# Minibinder variants against bacterial translation initiation factor 2

A phenylalanine flanked by an arginine and a lysine sits in a loop of the target, bacterial translation initiation factor 2, beside a surface of strands. The binder is a helical minibinder of 92 residues.

Target sequence: MKGMLDPEYKESVIGHAEVRNTFKVSKVGTIAGCMVTSGKITRNAEARLVRDGIVVHEGKIDSLKRFKDDAKEVAQGYECGITLVSYTDVREGDVIEAYIMETVER

Starting binder: NRLRRLRRLRRLRRFLRRAGRRLIRAMENGENVDDVFEELEKEAEGNPGMFLIVMALRYYVEEDPDPESLKKFVKKVEKQYRKKERKYEKNQ

Computed backbone of the complex, before any changes:
Amino acid sequence: MKGMLDPEYKESVIGHAEVRNTFKVSKVGTIAGCMVTSGKITRNAEARLVRDGIVVHEGKIDSLKRFKDDAKEVAQGYECGITLVSYTDVREGDVIEAYIMETVER
Amino acid sequence: NRLRRLRRLRRLRRFLRRAGRRLIRAMENGENVDDVFEELEKEAEGNPGMFLIVMALRYYVEEDPDPESLKKFVKKVEKQYRKKERKYEKNQ
């Protein structure tokens, strides 16, 4: 017999990217130039921006690029450019923690 | 350590200038700009500073593919590097 409770869900952290530089481009905003340091970053992931161990912003990735292409994902060991939806105060040394929300049935 | 950081910044600024000039020339001559970006991206692999320069140039050109605008953008980014370089120079 199946339960009638609302589904639970939990965060699953999938990767980290360290912001190594930022560029302000007047038509684009602030681009975070990143190195993926663990796991992977995916275009559809949620992002926490961590500064000095403190979450300073949480939101969606606006763009994820590697070379000429919009990337669906970028693996550990690779550089990428990231912009965040409606957030421009990204700084060198920040860490972008990518996670997805998974539903867990009881 | 300081001289090393200064040399790295100057190398990146020179790369930016060279990359910008190559892209501008491609635009003016009707060359395939994407081929130029591919060359620059391969050159930049394993060098985070160069990679980020090429990324910034690509972001800009995709939004405004005008060679005069790119020239001005390159000049602005060069100023950002010179500002960082001054941090490490004696007798600012």

All structures and outcomes here are computed predictions, and none comes from an experiment. Each variant is compared with the reference, the best design so far, which is initially the starting binder.

## 1. Phe51Pro

Binder Phe51, in helix 3, lies against target Phe67, Glu79 and Cys80. The Phe51Pro variant is predicted to leave this binder far better able to bind the target.

Pro51 still meets Phe67 and Glu79. New hydrogen bonds link the binder's Gly49 backbone to Glu79, and binder Gln80 to target Asn21 and the Thr22 backbone. Proline often suits the start of a helix, and its compact ring may let the surfaces settle closer. The edit is carried forward.

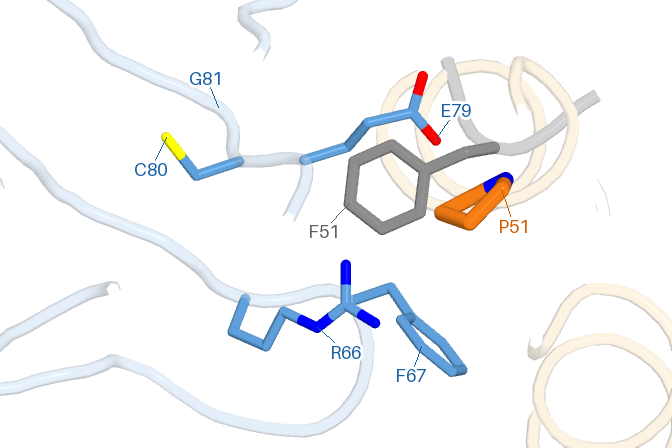
Phe51Pro, with the old side chain in gray, the new one in orange, and target Arg66, Phe67, Glu79, Cys80 and Gly81 in blue. These views use one predicted model apiece and draw its polar contacts as dashes; the text follows the consensus of the predictions, so the two can differ.

## 2. Glu38Asp

Binder Glu38, in helix 2, has no lasting contact with the target. In the model, the Glu38Asp variant seems to bind more strongly than the reference.

Asp38 forms a salt bridge with target Lys68, while binder Phe37 meets that lysine and binder Val54 meets target Phe67. The shorter acid probably places its charge better, outweighing a new approach of binder Glu41 to the like-charged target Asp69. The edit joins the reference.

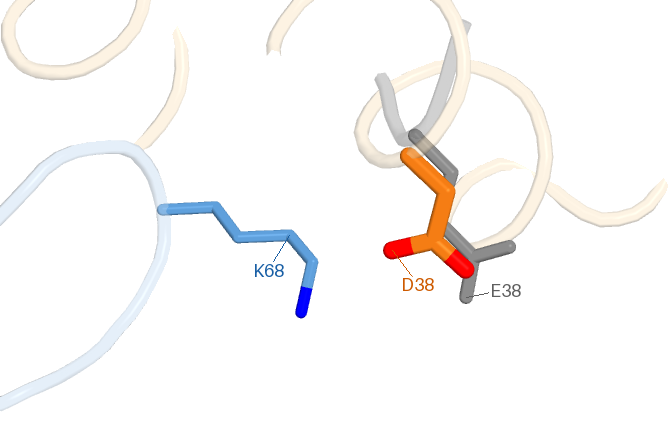
Glu38Asp, shown with target Lys68.

## 3. Tyr59Phe

Binder Tyr59, in helix 3, touches target Val28, Ile31, Lys65 and Thr83 and hydrogen-bonds to Ser63. The prediction for Tyr59Phe is a setback.

Phe59 keeps Val28, Ile31 and Lys65 but loses Ser63 and Thr83, and binder Phe37 and Val54 lose their loop contacts. The hydroxyl likely anchors the ring against the strands. Tyr59 stays.

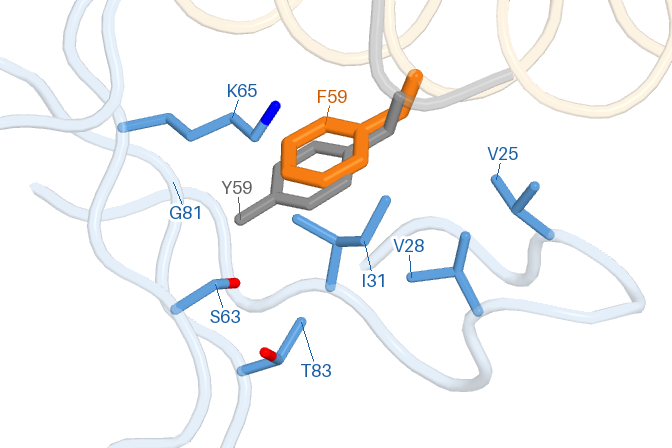
Tyr59Phe among target Val28, Ile31, Ser63, Lys65 and Thr83.

## 4. Glu45Lys

Glu45, in a binder loop, only grazes target Phe67. Glu45Lys leaves predicted affinity about as it is.

Lys45 is just as marginal a neighbour of Phe67, which may be why reversing the charge matters little. The reference is unchanged.

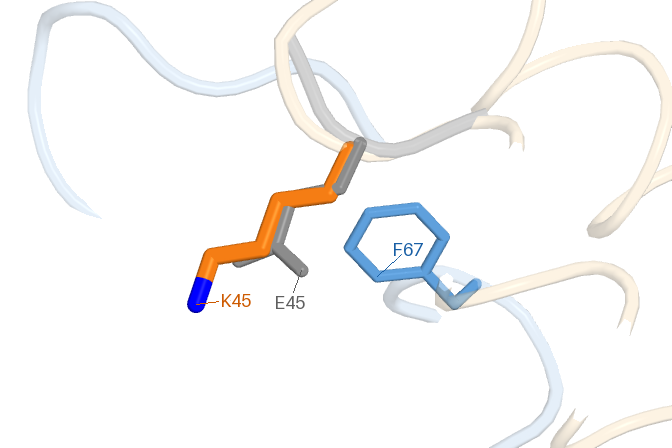
Glu45Lys beside target Phe67.

## 5. Ala56Tyr

Binder Ala56, in helix 3, rests on target Phe23. Ala56Tyr strongly disfavors binding in the model.

Tyr56 reaches target Asn21, Phe23, Ile31 and Gly33, with hydrogen bonds to Asn21 and the Gly33 backbone. However, binder Leu52 leaves Phe23 and binder Gln80 loses its bond to Asn21. Despite its own contacts, the large ring probably crowds a close-fitting spot. Ala56 is retained.

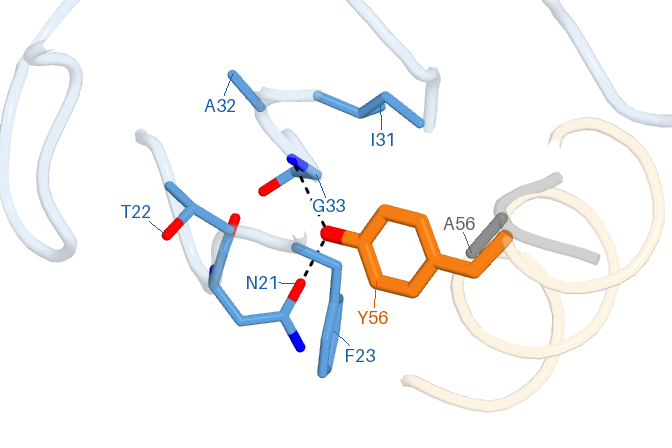
Ala56Tyr with target Asn21, Phe23, Ile31 and Gly33.

## 6. Tyr60Arg

Binder Tyr60, in helix 3, leans on target Val25. With Tyr60Arg, computed affinity falls far below that of the reference.

Arg60 hydrogen-bonds to the Val25 backbone, while binder Phe37 parts from target Lys68 and binder Met55 from target Gly81. A flexible, charged chain appears to be a poor substitute for an aromatic face over valine. The edit is dropped.

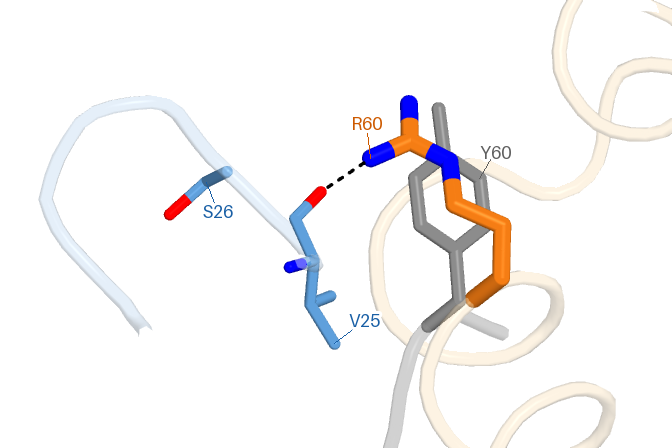
Tyr60Arg next to target Val25 and Ser26.

## 7. Ala56Val

Here a branched side chain replaces the methyl of binder Ala56, which touches target Phe23. The Ala56Val variant is expected to be less able to bind.

Val56 still touches Phe23, but binder Leu52 no longer does, and binder Phe37 loses target Lys68. Together with the tyrosine result, this suggests there is little room beyond alanine. The reference stands.

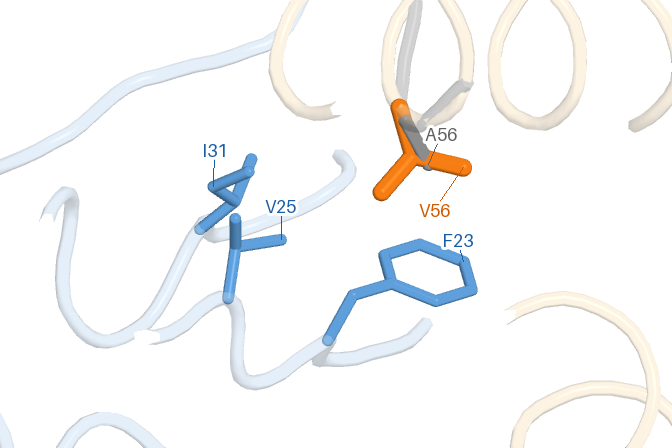
Ala56Val with target Phe23, Val25 and Ile31.

## 8. Lys84Leu

Binder Lys84, in helix 4, hydrogen-bonds to target Asn21 and forms a salt bridge with target Glu92. The Lys84Leu variant is predicted to bind far less strongly than the reference.

Leu84 merely brushes Glu92, and binder Phe37 slips from target Lys68. The likely cost is that leucine offers these polar partners neither a charge nor a hydrogen-bond donor. Lys84 stays.

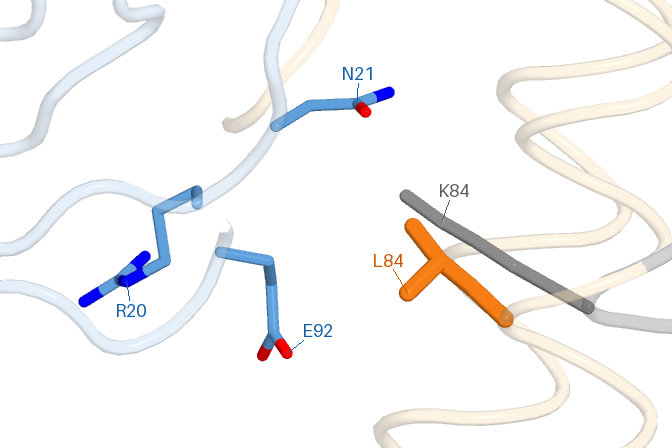
Lys84Leu near target Arg20, Asn21 and Glu92.

## 9. Lys84Glu

This edit reverses the charge of binder Lys84, the partner of target Asn21 and Glu92. In summary, Lys84Glu is a predicted setback.

Glu84 gives up the lysine's bonds and puts a negative charge near Glu92. Both replacements point to a preference for positive charge, though the contacts do not explain why leucine fares worse. The edit is not kept.

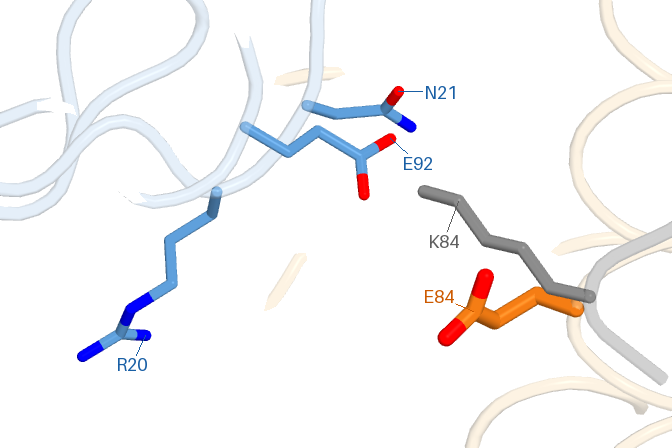
Lys84Glu near target Arg20, Asn21 and Glu92.

## 10. Met55Thr

Binder Met55, in helix 3, stretches across target Phe23, Ile31, Lys65 and Gly81. Met55Thr improves modelled affinity.

Of these, Thr55 keeps only Lys65, but it hydrogen-bonds to the target's Phe67 backbone. Binder Ala44 now meets Phe67, binder Glu45 forms a salt bridge with target Arg66, and binder Leu52 reaches target Cys34. Binder Glu41 is also no longer close to target Asp69. The short polar side chain may seat the target loop more snugly. The edit is carried forward.

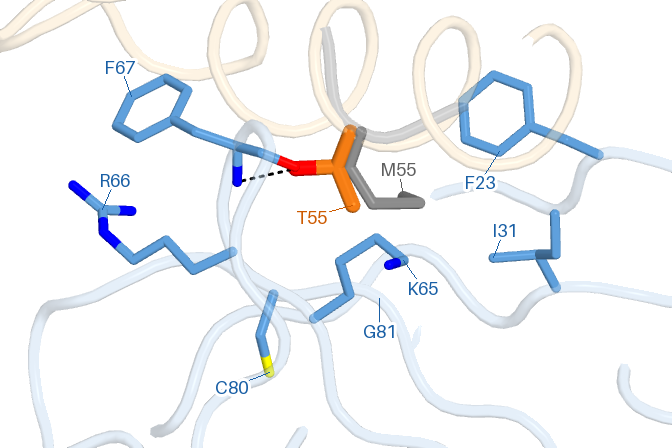
Met55Thr among target Phe23, Ile31, Lys65, Phe67 and Gly81.

## 11. Glu63Leu

Binder Glu63, in helix 3, lies along target Val25, Lys27 and Val28. Glu63Leu is computed to disfavor binding.

Leu63 touches only Val28. Glutamate's reach, and perhaps its charge near Lys27, seems to suit this edge better even without a salt bridge. Glu63 remains.

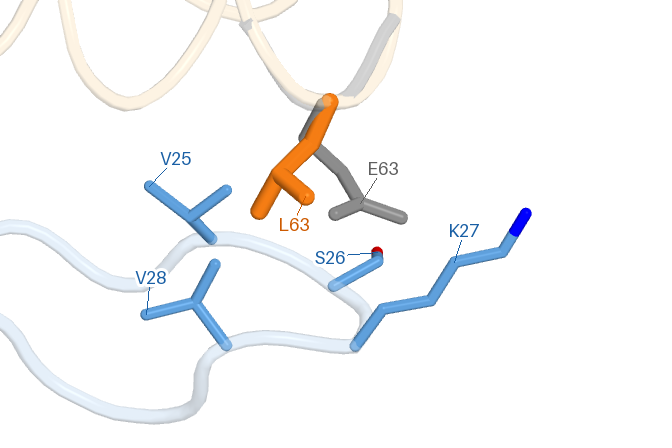
Glu63Leu alongside target Val25, Ser26, Lys27 and Val28.

## 12. Val77Phe

Binder Val77, in helix 4, contacts target Phe23. With Val77Phe, predicted affinity decreases relative to the reference.

Phe77 still contacts Phe23, and the binder's Leu52 backbone gains a hydrogen bond to target Glu79. These contacts do not explain the decline, though the larger ring may fit awkwardly. Val77 is retained.

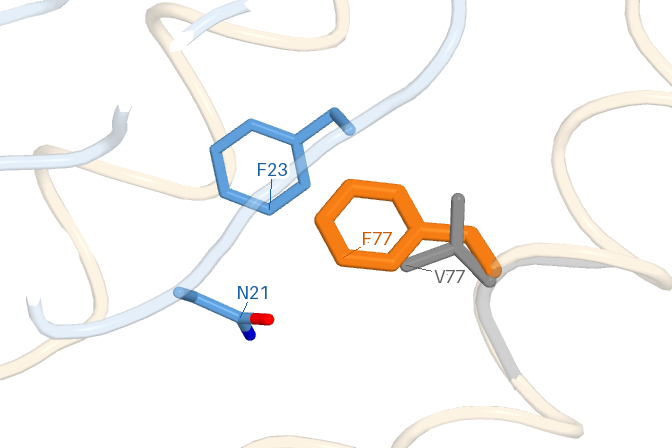
Val77Phe with target Asn21 and Phe23.

## 13. Arg58Leu

Binder Arg58, in helix 3, runs along target Lys65, Phe67 and Lys68 and hydrogen-bonds to the Lys68 backbone. The Arg58Leu variant is predicted to be about as able to bind as the reference.

Leu58 stays against Phe67 and Lys68, and binder Asp34 gains a salt bridge with Lys68, possibly offsetting the lost hydrogen bond. The reference keeps Arg58.

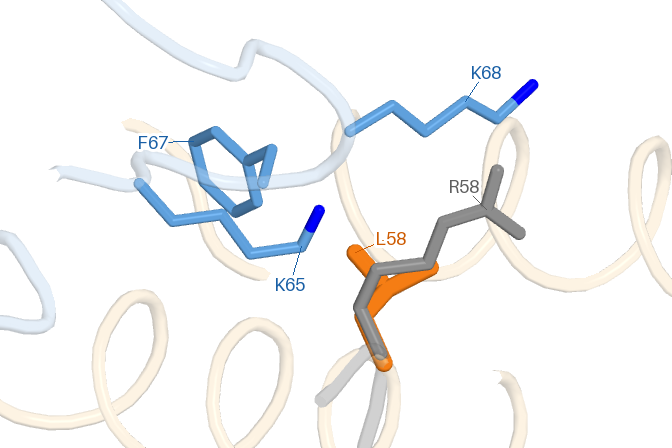
Arg58Leu beside target Lys65, Phe67 and Lys68.

## 14. Glu41Tyr

Binder Glu41, in helix 2, sits against target Phe67. In the model, the Glu41Tyr variant seems to bind far less strongly than the reference.

Tyr41 also touches Phe67, but binder Ala44, Glu45 and Leu52 lose their respective contacts with target Phe67, Arg66 and Cys34. The bulky ring may push the target loop out of position. The edit is dropped.

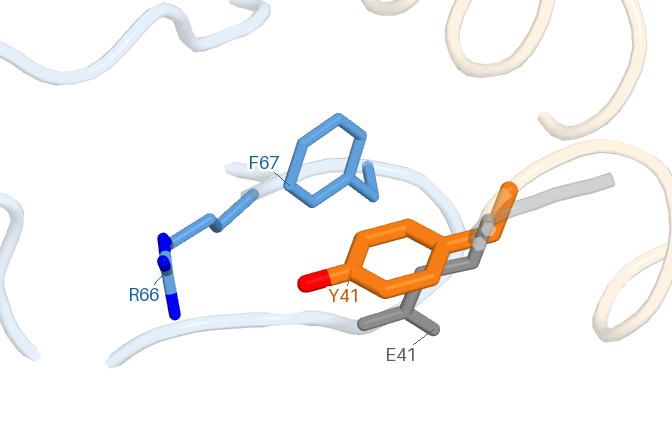
Glu41Tyr with target Arg66 and Phe67.

## 15. Glu41Asp

This edit shortens binder Glu41, the neighbour of target Phe67, while keeping its charge. The computed result for Glu41Asp is a setback.

Asp41 still meets Phe67, and binder Arg58 gains a hydrogen bond to that residue's backbone. Yet binder Phe37 and Ala44 lose their loop contacts, and binder Glu45 its salt bridge to target Arg66. Since larger and smaller side chains both disturb these neighbours, glutamate's length and shape probably matter. Glu41 stays.

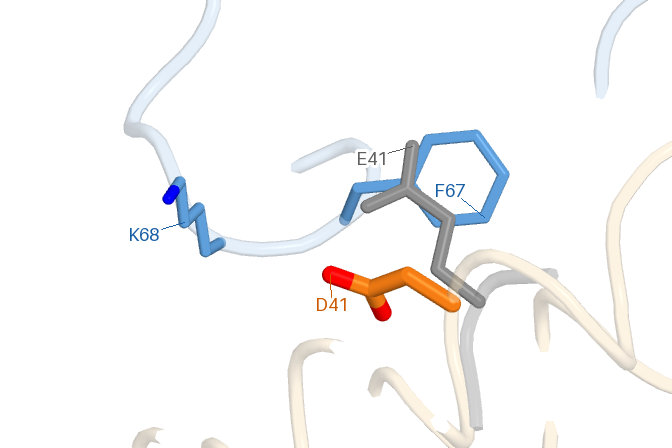
Glu41Asp with target Phe67 and Lys68.

## 16. Glu45Met

In the current reference, binder loop residue Glu45 forms a salt bridge with target Arg66 and touches Phe67. Glu45Met leaves expected affinity essentially as it is.

Met45 lacks the salt bridge and only skims Phe67. As with lysine earlier, the position appears tolerant, perhaps because a charge pair open to water adds little. The reference is unchanged.

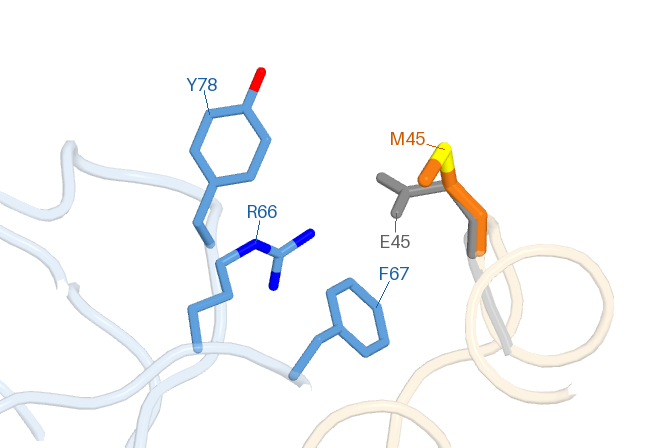
Glu45Met near target Arg66, Phe67 and Tyr78.

## The best design

The best design is Glu38Asp/Phe51Pro/Met55Thr. It is predicted to bind far better than the starting binder, and its interface is modelled with confidence.

Final sequence: NRLRRLRRLRRLRRFLRRAGRRLIRAMENGENVDDVFDELEKEAEGNPGMPLIVTALRYYVEEDPDPESLKKFVKKVEKQYRKKERKYEKNQ

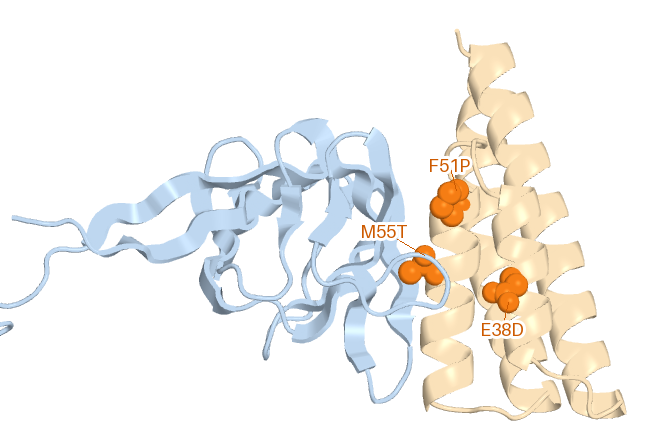
The whole final complex, with the target in pale blue, the binder in pale orange and the side chains that differ from the start as orange spheres.

## What this target wants from a binder

At the target loop from Arg66 to Lys68, the predictions favor compact, well-placed binder side chains: a short acid at 38 for Lys68, proline at 51 against Phe67, and threonine at 55 for the loop backbone. Glutamate is preferred at binder position 41, while 45 and 58 tolerate the replacements tried.

Across the strands, they favor binder Tyr59 with its hydroxyl on target Ser63, binder Tyr60 over target Val25, and the small binder residues Ala56 and Val77 against target Phe23. At the edges, they favor binder Glu63 near target Lys27 and a positive Lys84 for target Asn21 and Glu92.

On the binder, the predictions argue against adding bulk at 41, 56 or 77, shortening 41, removing the hydroxyl at 59 or the ring at 60, and giving up the charge at 63 or 84. They favor a side chain that leaves its neighbours well seated over one that gains contacts at their expense.